# Reading a minibinder's interface with an Acinetobacter WYL domain

A tryptophan on a β-strand marks this site on a WYL domain-containing protein from Acinetobacter. A 64-residue minibinder sets a helix against that tryptophan and pairs its own strands with the target's.

Target sequence: MQNPQWHERMISPHTLVYTGFRWHVRAYCHQSKQFKDFLLSRIARTPVVVAIESVDPAQDQQWHEEILLTLIPNPKLNEAQKALVEKDFGMPDGRLQIPVKKALAHYTLQRYQAAITLAEADDALKYPLVLQRSDIEKLSSYLFDQAS

Starting binder: SDDAEARARRMLRKAARIHELMRKGSLRFLESDEDDDDDAFAFNDNGFQIEIDKDSGRIKIYPQ

Computed backbone of the complex, before any changes:
């Protein structure tokens, strides 16, 4: 069993976020030169204030851009199963449309357990909801970049 | 359980400390590649998302 690795980070934070599961801080990372999410559970010791000039939160484009996620019942469900999903999630028109900040979209998808890949969509028991395919194509770079 | 509630309170105190520090400026810290067990599953998903701005302390709560 290996010891945890530690990485020094220097950030200009702007918002504390609870996603319904975890706390993170949204911040500009001075090393990677992009805005990222830093999980509080991975902050090993009390941070130290440093004299690096803060980055204006207005520069966080994904934080200020709102998008509309369209969730639909998984197409592999039969009609009875789709009706249950529509009832459980309140989808009288066969879809659920959720306005979100682009920077937080993948947390919302996790919360709904919505499939965003073809592999996930193949498992309708695990993923009774899917992100509408047109949204997957439009948003794929943003949805997957959060993993870094 | 009492353990889950204690973990939630510790994470809230940590969040409050981070909020206080981030209001003062940029931060330097050590990031672990593993999660602290104290964070894990401390809250049931109750359908709320919370945002706390660094400057105003404004809290925005979004029902999910």
């Amino acid at each position: 069993m290996q010891n945890p690795q530690w990485h020094e980070r220097m950030i200009s934070p702007h918002t504390l976020v609870y996603t319904g599961f975890r706390w993170h801080v949204r911040a500009y990372c001075h090393q990677s030169k992009q805005f990222k999410d830093f999980l509080l559970s991975r902050i090993a010791r009390t941070p130290v204030v440093v004299a690096i000039e803060s980055v204006d939160p207005a520069q966080d484009q994904q934080w200020h851009e709102e998008i509309l996620l369209t969730l639909i019942p998984n197409p592999k469900l039969n009609e009875a199963q789709k009706a249950l999903v529509e009832k459980d999630f309140g989808m009288p028109d066969g879809r659920l449309q959720i306005p979100v900040k682009k920077a937080l979209a993948h947390y919302t998808l996790q919360r709904y357990q919505a499939a965003i890949t073809l592999a996930e969509a193949d498992d309708a028991l695990k993923y009774p909801l899917v992100l509408q395919r047109s949204d997957i194509e439009k948003l794929s770079s943003y949805l997957f970049d959060q993993a870094s | 359980s009492d353990d889950a509630e204690a973990r939630a309170r510790r994470m809230l105190r940590k969040a409050a400390r981070i909020h206080e520090l981030m209001r003062k400026g940029s931060l330097r810290f050590l990031e672990s590649d593993e999660d602290d067990d104290d964070d894990a599953f401390a809250f049931n998903d109750n359908g709320f998302q919370i945002e706390i701005d660094k400057d105003s302390g404004r809290i925005k709560i979004y029902p999910q």

Every structure here, and every gain, loss or tie, is a computed estimate rather than a measurement. Mutations are all in the binder, and each mutant is built on and compared with the running best, initially the starting design.

## Mutant 1

What does K14Q/A15S/D33Q do?

The modelled interface deteriorates, and the starting design stays. Binder Lys14 hydrogen-bonds to the backbone of the target's Leu40 and Ile43, whereas the shorter, uncharged glutamine only grazes Leu40. Ser15 still meets target Trp23, and Gln33 keeps its backbone bond to target Gln5. Losing the lysine is a plausible cause, though untested alone.

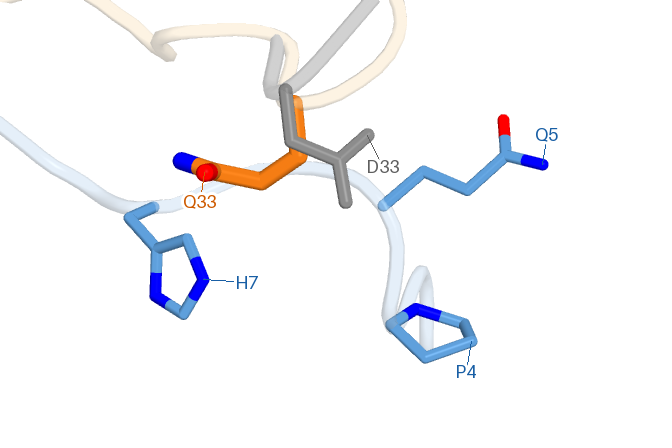
D33Q near target Pro4, Gln5 and His7, with the old side chain gray, the new one orange and target residues blue. The close-ups each come from a single predicted structure, whose polar contacts are dashed; some don't hold up in repeat predictions, and the text doesn't count them.

## Mutant 2

How does L30A/E31F/F43D compare?

It scores level with the running best and is set aside. On the binder's first strand, Phe31 trades a salt bridge with target Arg9 for wider packing, while Ala30 touches target Trp6 instead of Glu8. Both keep their backbone bonds, which may explain the tolerance. Asp43 loses a marginal contact with target Tyr18.

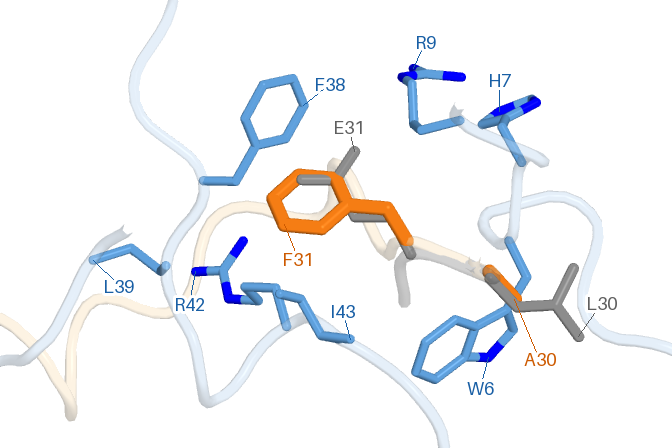
E31F and L30A with target Trp6, His7, Arg9, Phe38 and Arg42.

## Mutant 3

What follows from K14R/M22H/L27F?

Predicted affinity is far lower, so nothing is kept. The binder cannot be placed reliably, leaving no new contacts to read. Besides changing Lys14, these mutations replace binder Met22 and Leu27, which both rest on target Pro13. Rigid rings may fit poorly there, but no single mutation can be blamed.

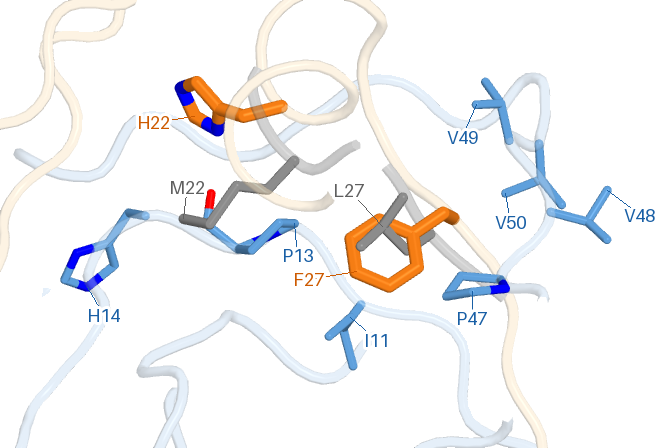
L27F and M22H with target Ile11, Pro13, His14, Pro47 and Val49.

## Mutant 4

Does S26N/N44D/D45L change anything?

Predicted affinity holds steady, and the running best stands. In the binder loop before the first strand, Asn26 preserves serine's hydrogen bonds and adds one to target Ser54. Positions 44 and 45 have at most fleeting contact before and after.

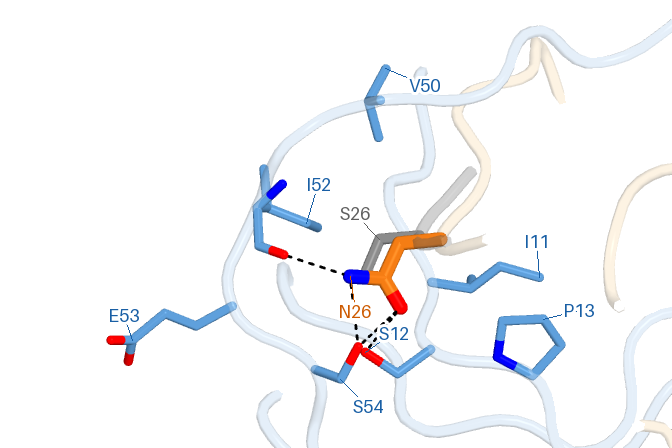
S26N with target Ser12, Val50, Ile52 and Ser54.

## Mutant 5

Where does D33H/D36Q/E51L land?

It ties with the running best and is not adopted. Binder His33 adds hydrogen bonds to target Pro4 and His7, and Gln36 reaches target Ala44. Leu51 gives up a salt bridge with target Lys101 but packs against Val17 as well as Trp63. Gains and losses may cancel.

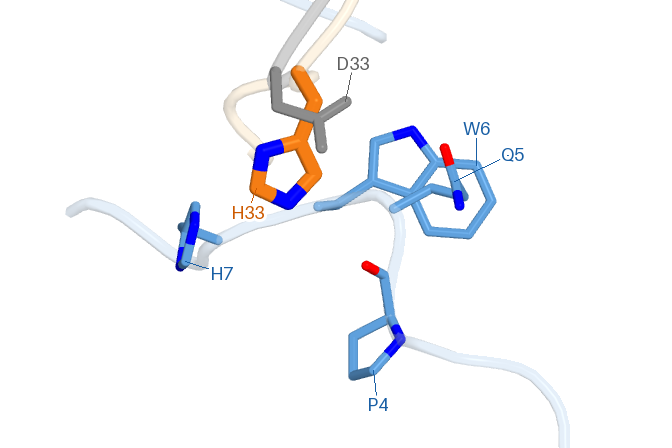
D33H with target Pro4, Gln5, Trp6 and His7.

## Mutant 6

What about D35E alone?

The modelled interaction is essentially unchanged, so aspartate stays. In this binder loop, Asp35 forms salt bridges with target Arg22 and Arg42 and hydrogen-bonds to Ser41. The longer glutamate packs against all of these and Leu39, but keeps only the Arg22 bridge, apparently an even exchange.

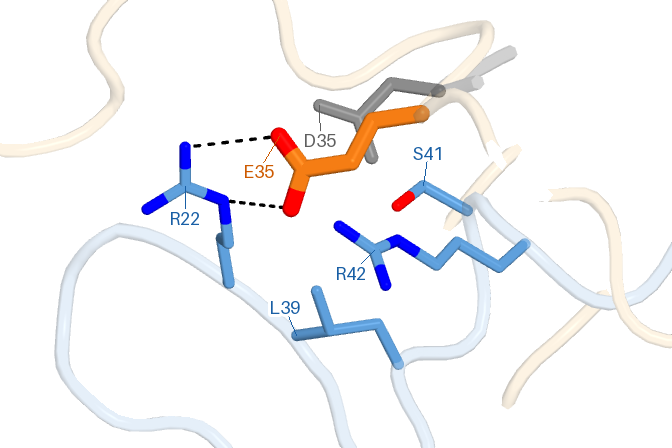
D35E with target Arg22, Leu39, Ser41 and Arg42.

## Mutant 7

How does A15I/S26N/D45F fare?

The modelled interface improves, making this the running best. On the binder helix, Ile15 offers target Trp23 more hydrophobic surface than alanine does. Asn26 again reaches target Ser54, and Phe45 has no stable partner. Since S26N also appears in a neutral mutant, Ile15 is an appealing explanation, but it is not isolated.

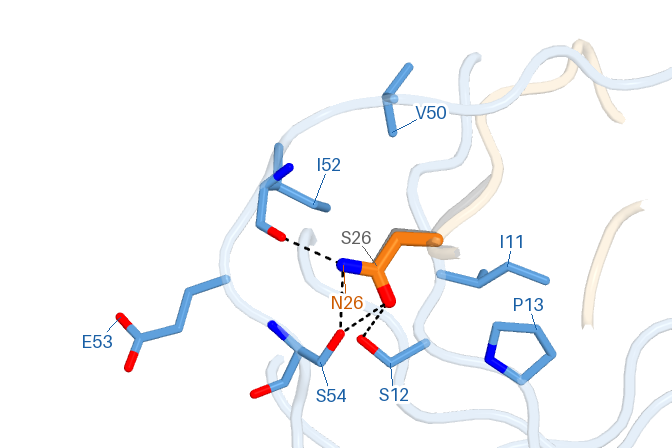
S26N with target Ser12, Pro13, Val50, Ile52 and Ser54.

## Mutant 8

What is the effect of E31D/D33H/N46R?

Predicted affinity stays about the same, and the mutations are dropped. Binder Asp31 retains both the salt bridge to target Arg9 and the backbone bond to His7, so a shorter acid seems adequate. His33 loses its hydrogen bonds to target Gln5, while Arg46 merely brushes the target.

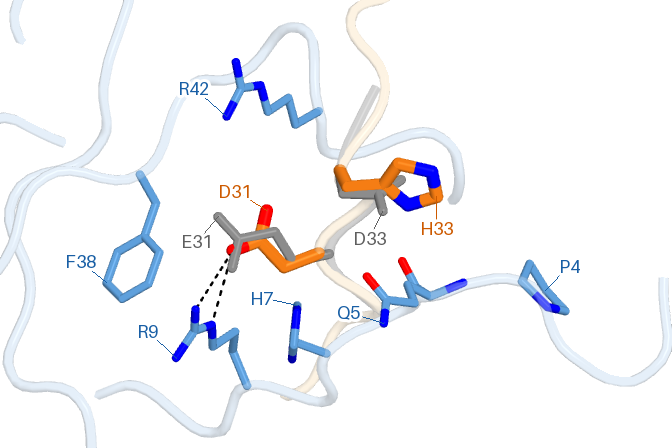
E31D and D33H with target Gln5, His7, Arg9 and Phe38.

## Mutant 9

What happens with F48Y?

The mutant scores below the running best and is discarded. Binder Phe48, on the second strand, makes a backbone bond with target Gly20. Tyrosine loses it, and nearby binder Ile50 lets go of target Tyr18. The added hydroxyl seems to unsettle the strand, though the contacts do not show how.

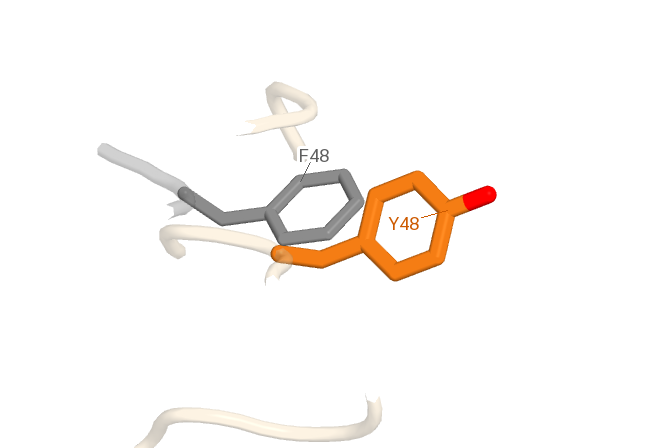
F48Y, with the old binder laid onto the new pose and no target residue near enough to draw.

## Mutant 10

And M22F by itself?

The modelled interaction gets much weaker, so methionine remains. From the binder helix, Met22 lies across the target's Pro13, His14, Thr15, Leu16 and Val25. Phenylalanine loses His14, and binder Met11 and Leu27 also lose packing. A flexible chain probably follows this surface better than a ring, consistent with the mutant carrying M22H.

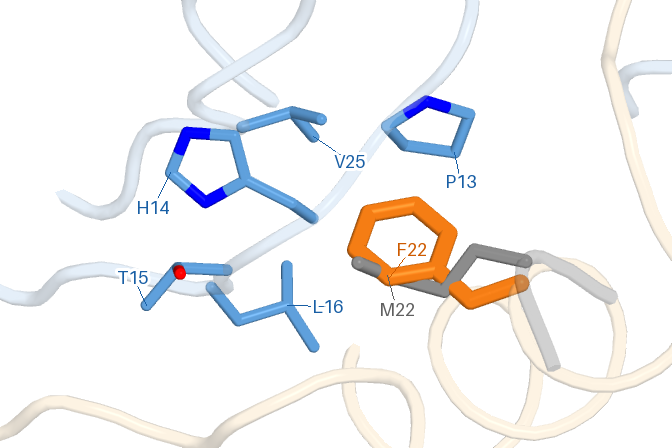
M22F with target Pro13, His14, Thr15, Leu16 and Val25.

## Mutant 11

What does D35E do on the present background?

Predicted affinity is higher, and Glu35 joins the running best. It packs as in mutant 6 and bridges to target Arg22, but now preserves the hydrogen bond to Ser41. Binder Ala40 also engages Arg22. These differences may explain why a previously neutral mutation helps here.

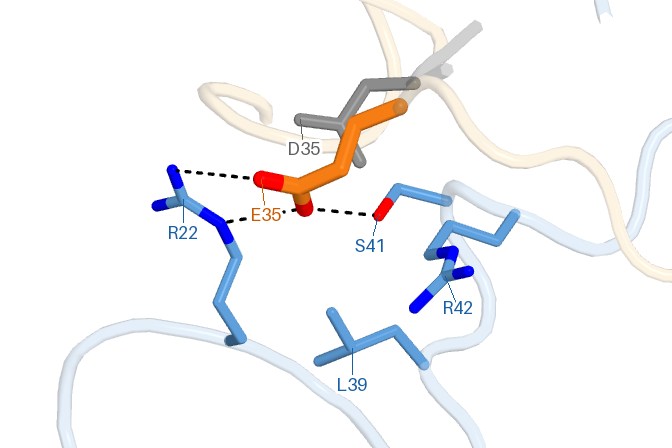
D35E beside target Arg22, Leu39, Ser41 and Arg42.

## Mutant 12

How does I18T/Q49I/K54R compare?

It scores above the running best and replaces it. On the binder helix, Thr18 contacts target Leu16 instead of Leu40. Ile49, a β-branched residue suited to strands, swaps a hydrogen bond to target Arg111 for packing on Thr19. Arg54 keeps lysine's contacts with target His14 and adds a bond to the Pro13 backbone. The credit cannot be divided.

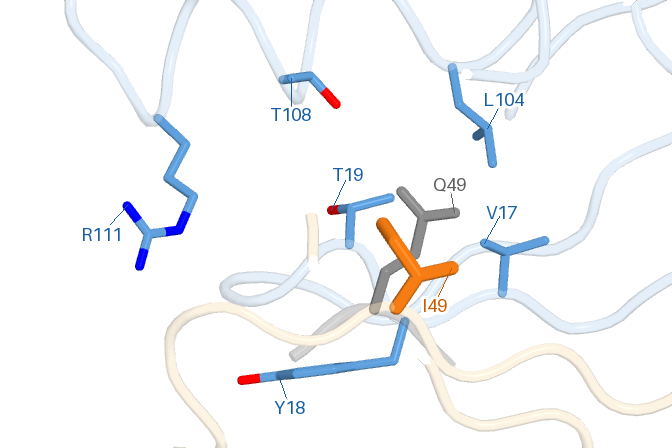
Q49I with target Val17, Tyr18, Thr19 and Arg111.

## Mutant 13

What comes of A40F/N46M/I50L?

The modelled interface deteriorates, and the running best is retained. Binder Phe40 loses alanine's backbone bond to target Arg22, while Met46 gains packing on target Phe21. Leu50 keeps isoleucine's contacts, but binder Phe43 leaves target Trp23. Extra bulk or altered branching may shift this region.

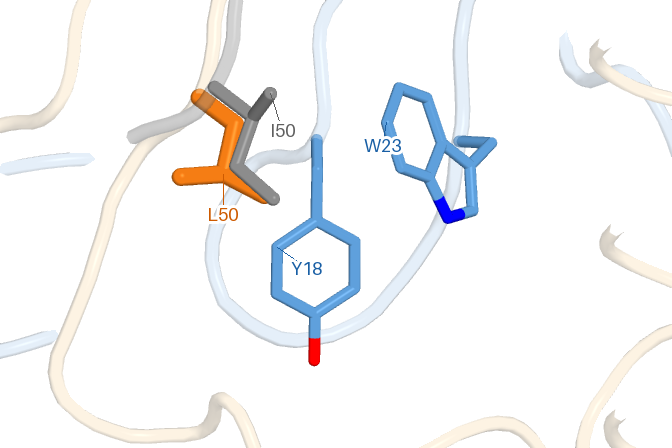
I50L with target Tyr18 and Trp23.

## Mutant 14

Where does F43L/F45Y/E51Y land?

Predicted affinity is lower, so none is carried forward. In the running best, the binder's loop residues Phe43 and Phe45 both pack against target Tyr18 and bond to it through their backbones. Leu43 barely reaches it, and Tyr45 disengages. Tyr51 packs more widely around target Trp63, apparently without compensating.

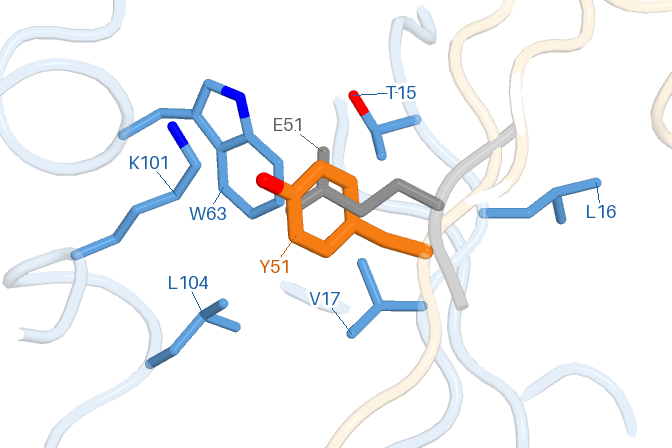
E51Y with target Thr15, Val17, Trp63, Lys101 and Leu104.

## Mutant 15

What does A40H/N44I/I50W do?

It scores far below the running best and is dropped. None of the new residues holds a lasting contact. Binder position 40 releases target Arg22, and position 50 loses both its strand pairing with target Tyr18 and its packing on Trp23. Tryptophan may be too bulky, though it is not tested alone.

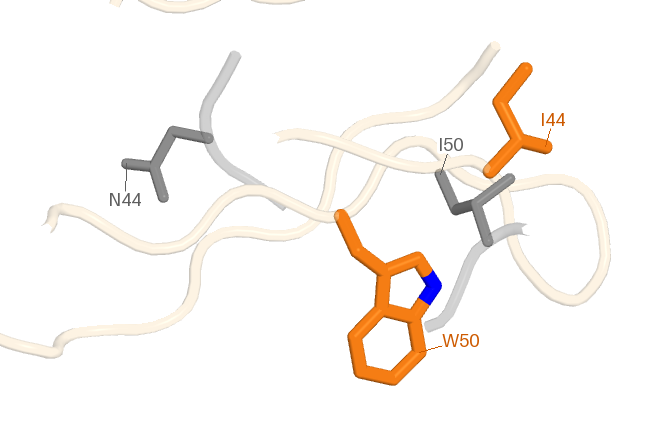
I50W and N44I, with the old binder laid onto the new pose and no target residue near enough to draw.

## Mutant 16

What about I50K alone?

The modelled interaction gets weaker, and isoleucine stays. Binder Lys50 keeps the backbone bond and packing with target Tyr18 but loses Trp23, and binder Phe48 unpairs from target Gly20. This aromatic patch appears to prefer a compact hydrophobic partner to a long, charged one.

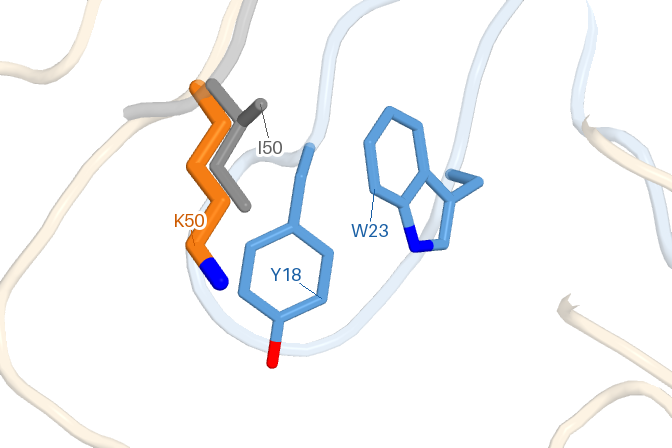
I50K with target Tyr18 and Trp23.

## Mutant 17

How does E31G/E35D/I50W fare?

Predicted affinity is much lower, leaving the running best in place. Binder Gly31 cannot form the salt bridge to target Arg9. Asp35 regains the bridge to target Arg42 but sheds glutamate's packing, and Trp50 again leaves target Tyr18 and Trp23. Each could contribute.

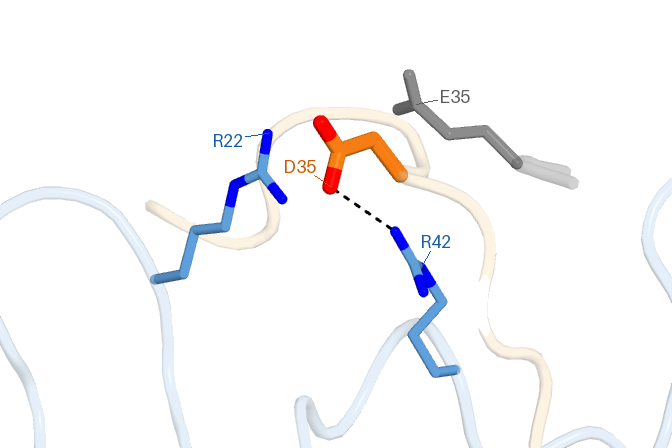
E35D with target Arg22 and Arg42, the old binder laid onto the new pose.

## Mutant 18

What follows from K14E/A40E/I50W?

The modelled interface deteriorates sharply, and the mutant is set aside. Binder Glu14 cannot donate lysine's hydrogen bonds to the target backbone, and both Glu40 and Glu35 lose target Arg22. Trp50 keeps isoleucine's contacts this time, so lost contact at that position cannot explain every I50W result.

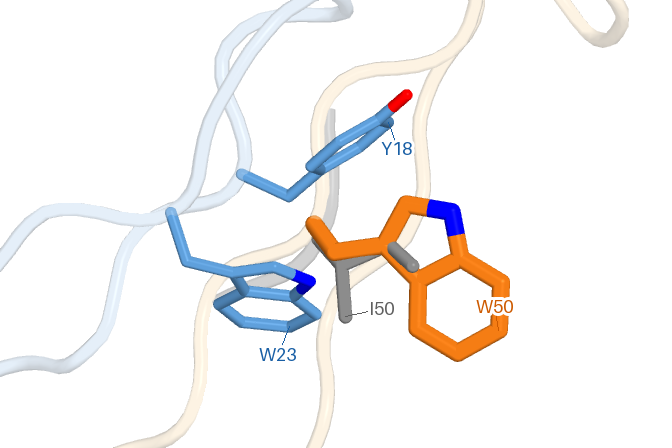
I50W with target Tyr18 and Trp23.

## Mutant 19

Does F29Y make a difference?

The mutant scores on a par with the running best, so phenylalanine stays. On the binder's first strand, Tyr29 keeps the backbone bond to target Arg9 and the packing against Arg9, Ile11, Phe38, Ile43 and Pro47. There seems to be room for the hydroxyl, but no benefit.

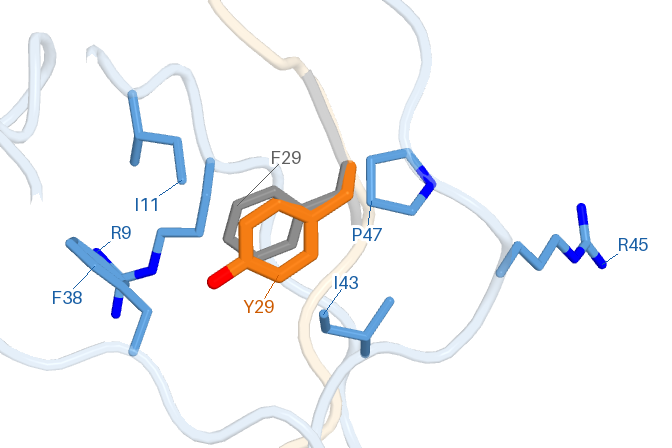
F29Y with target Arg9, Ile11, Phe38, Ile43 and Pro47.

## The resulting design

Mutant 12 is the best overall, carrying A15I/I18T/S26N/D35E/D45F/Q49I/K54R. It scores far above the start, with a confidently modelled interface.

Final binder: SDDAEARARRMLRKIARTHELMRKGNLRFLESDEEDDDDAFAFNFNGFIIEIDRDSGRIKIYPQ

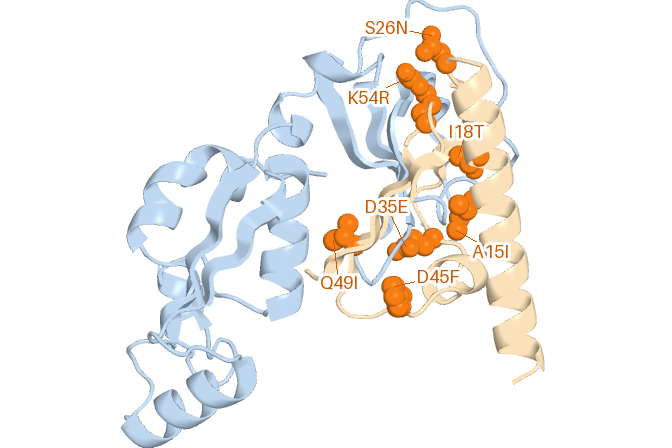
The whole final complex, with the target pale blue, the binder pale orange and side chains that differ from the start as orange spheres.

## What this target wants

The predictions favor a binder that pairs with target strands on both sides of the site. Binder residues 27 to 33 run along the target's Gln5 to Ile11, with an aromatic ring, phenylalanine or tyrosine, at 29. Binder residues 48 to 54 follow the target's His14 to Gly20, with phenylalanine preferred at 48 and isoleucine at 50, against target Tyr18 and Trp23.

On the binder helix, the models favor flexible Met22. With less certainty, since they are never changed alone, they also favor hydrophobic Ile15 against target Trp23 and Lys14 bonding to the target backbone. In the binder loops, Glu35 suits target Arg22 in the improved background, while small Ala40 and aromatic Phe43 and Phe45 look worth keeping. Positions 31 and 33 are comparatively tolerant.

The predictions argue against a ring at binder position 22, tyrosine at 48, and lysine or probably tryptophan at 50. Added contacts alone do not reliably raise predicted affinity, especially when the second strand or the loop before it slips.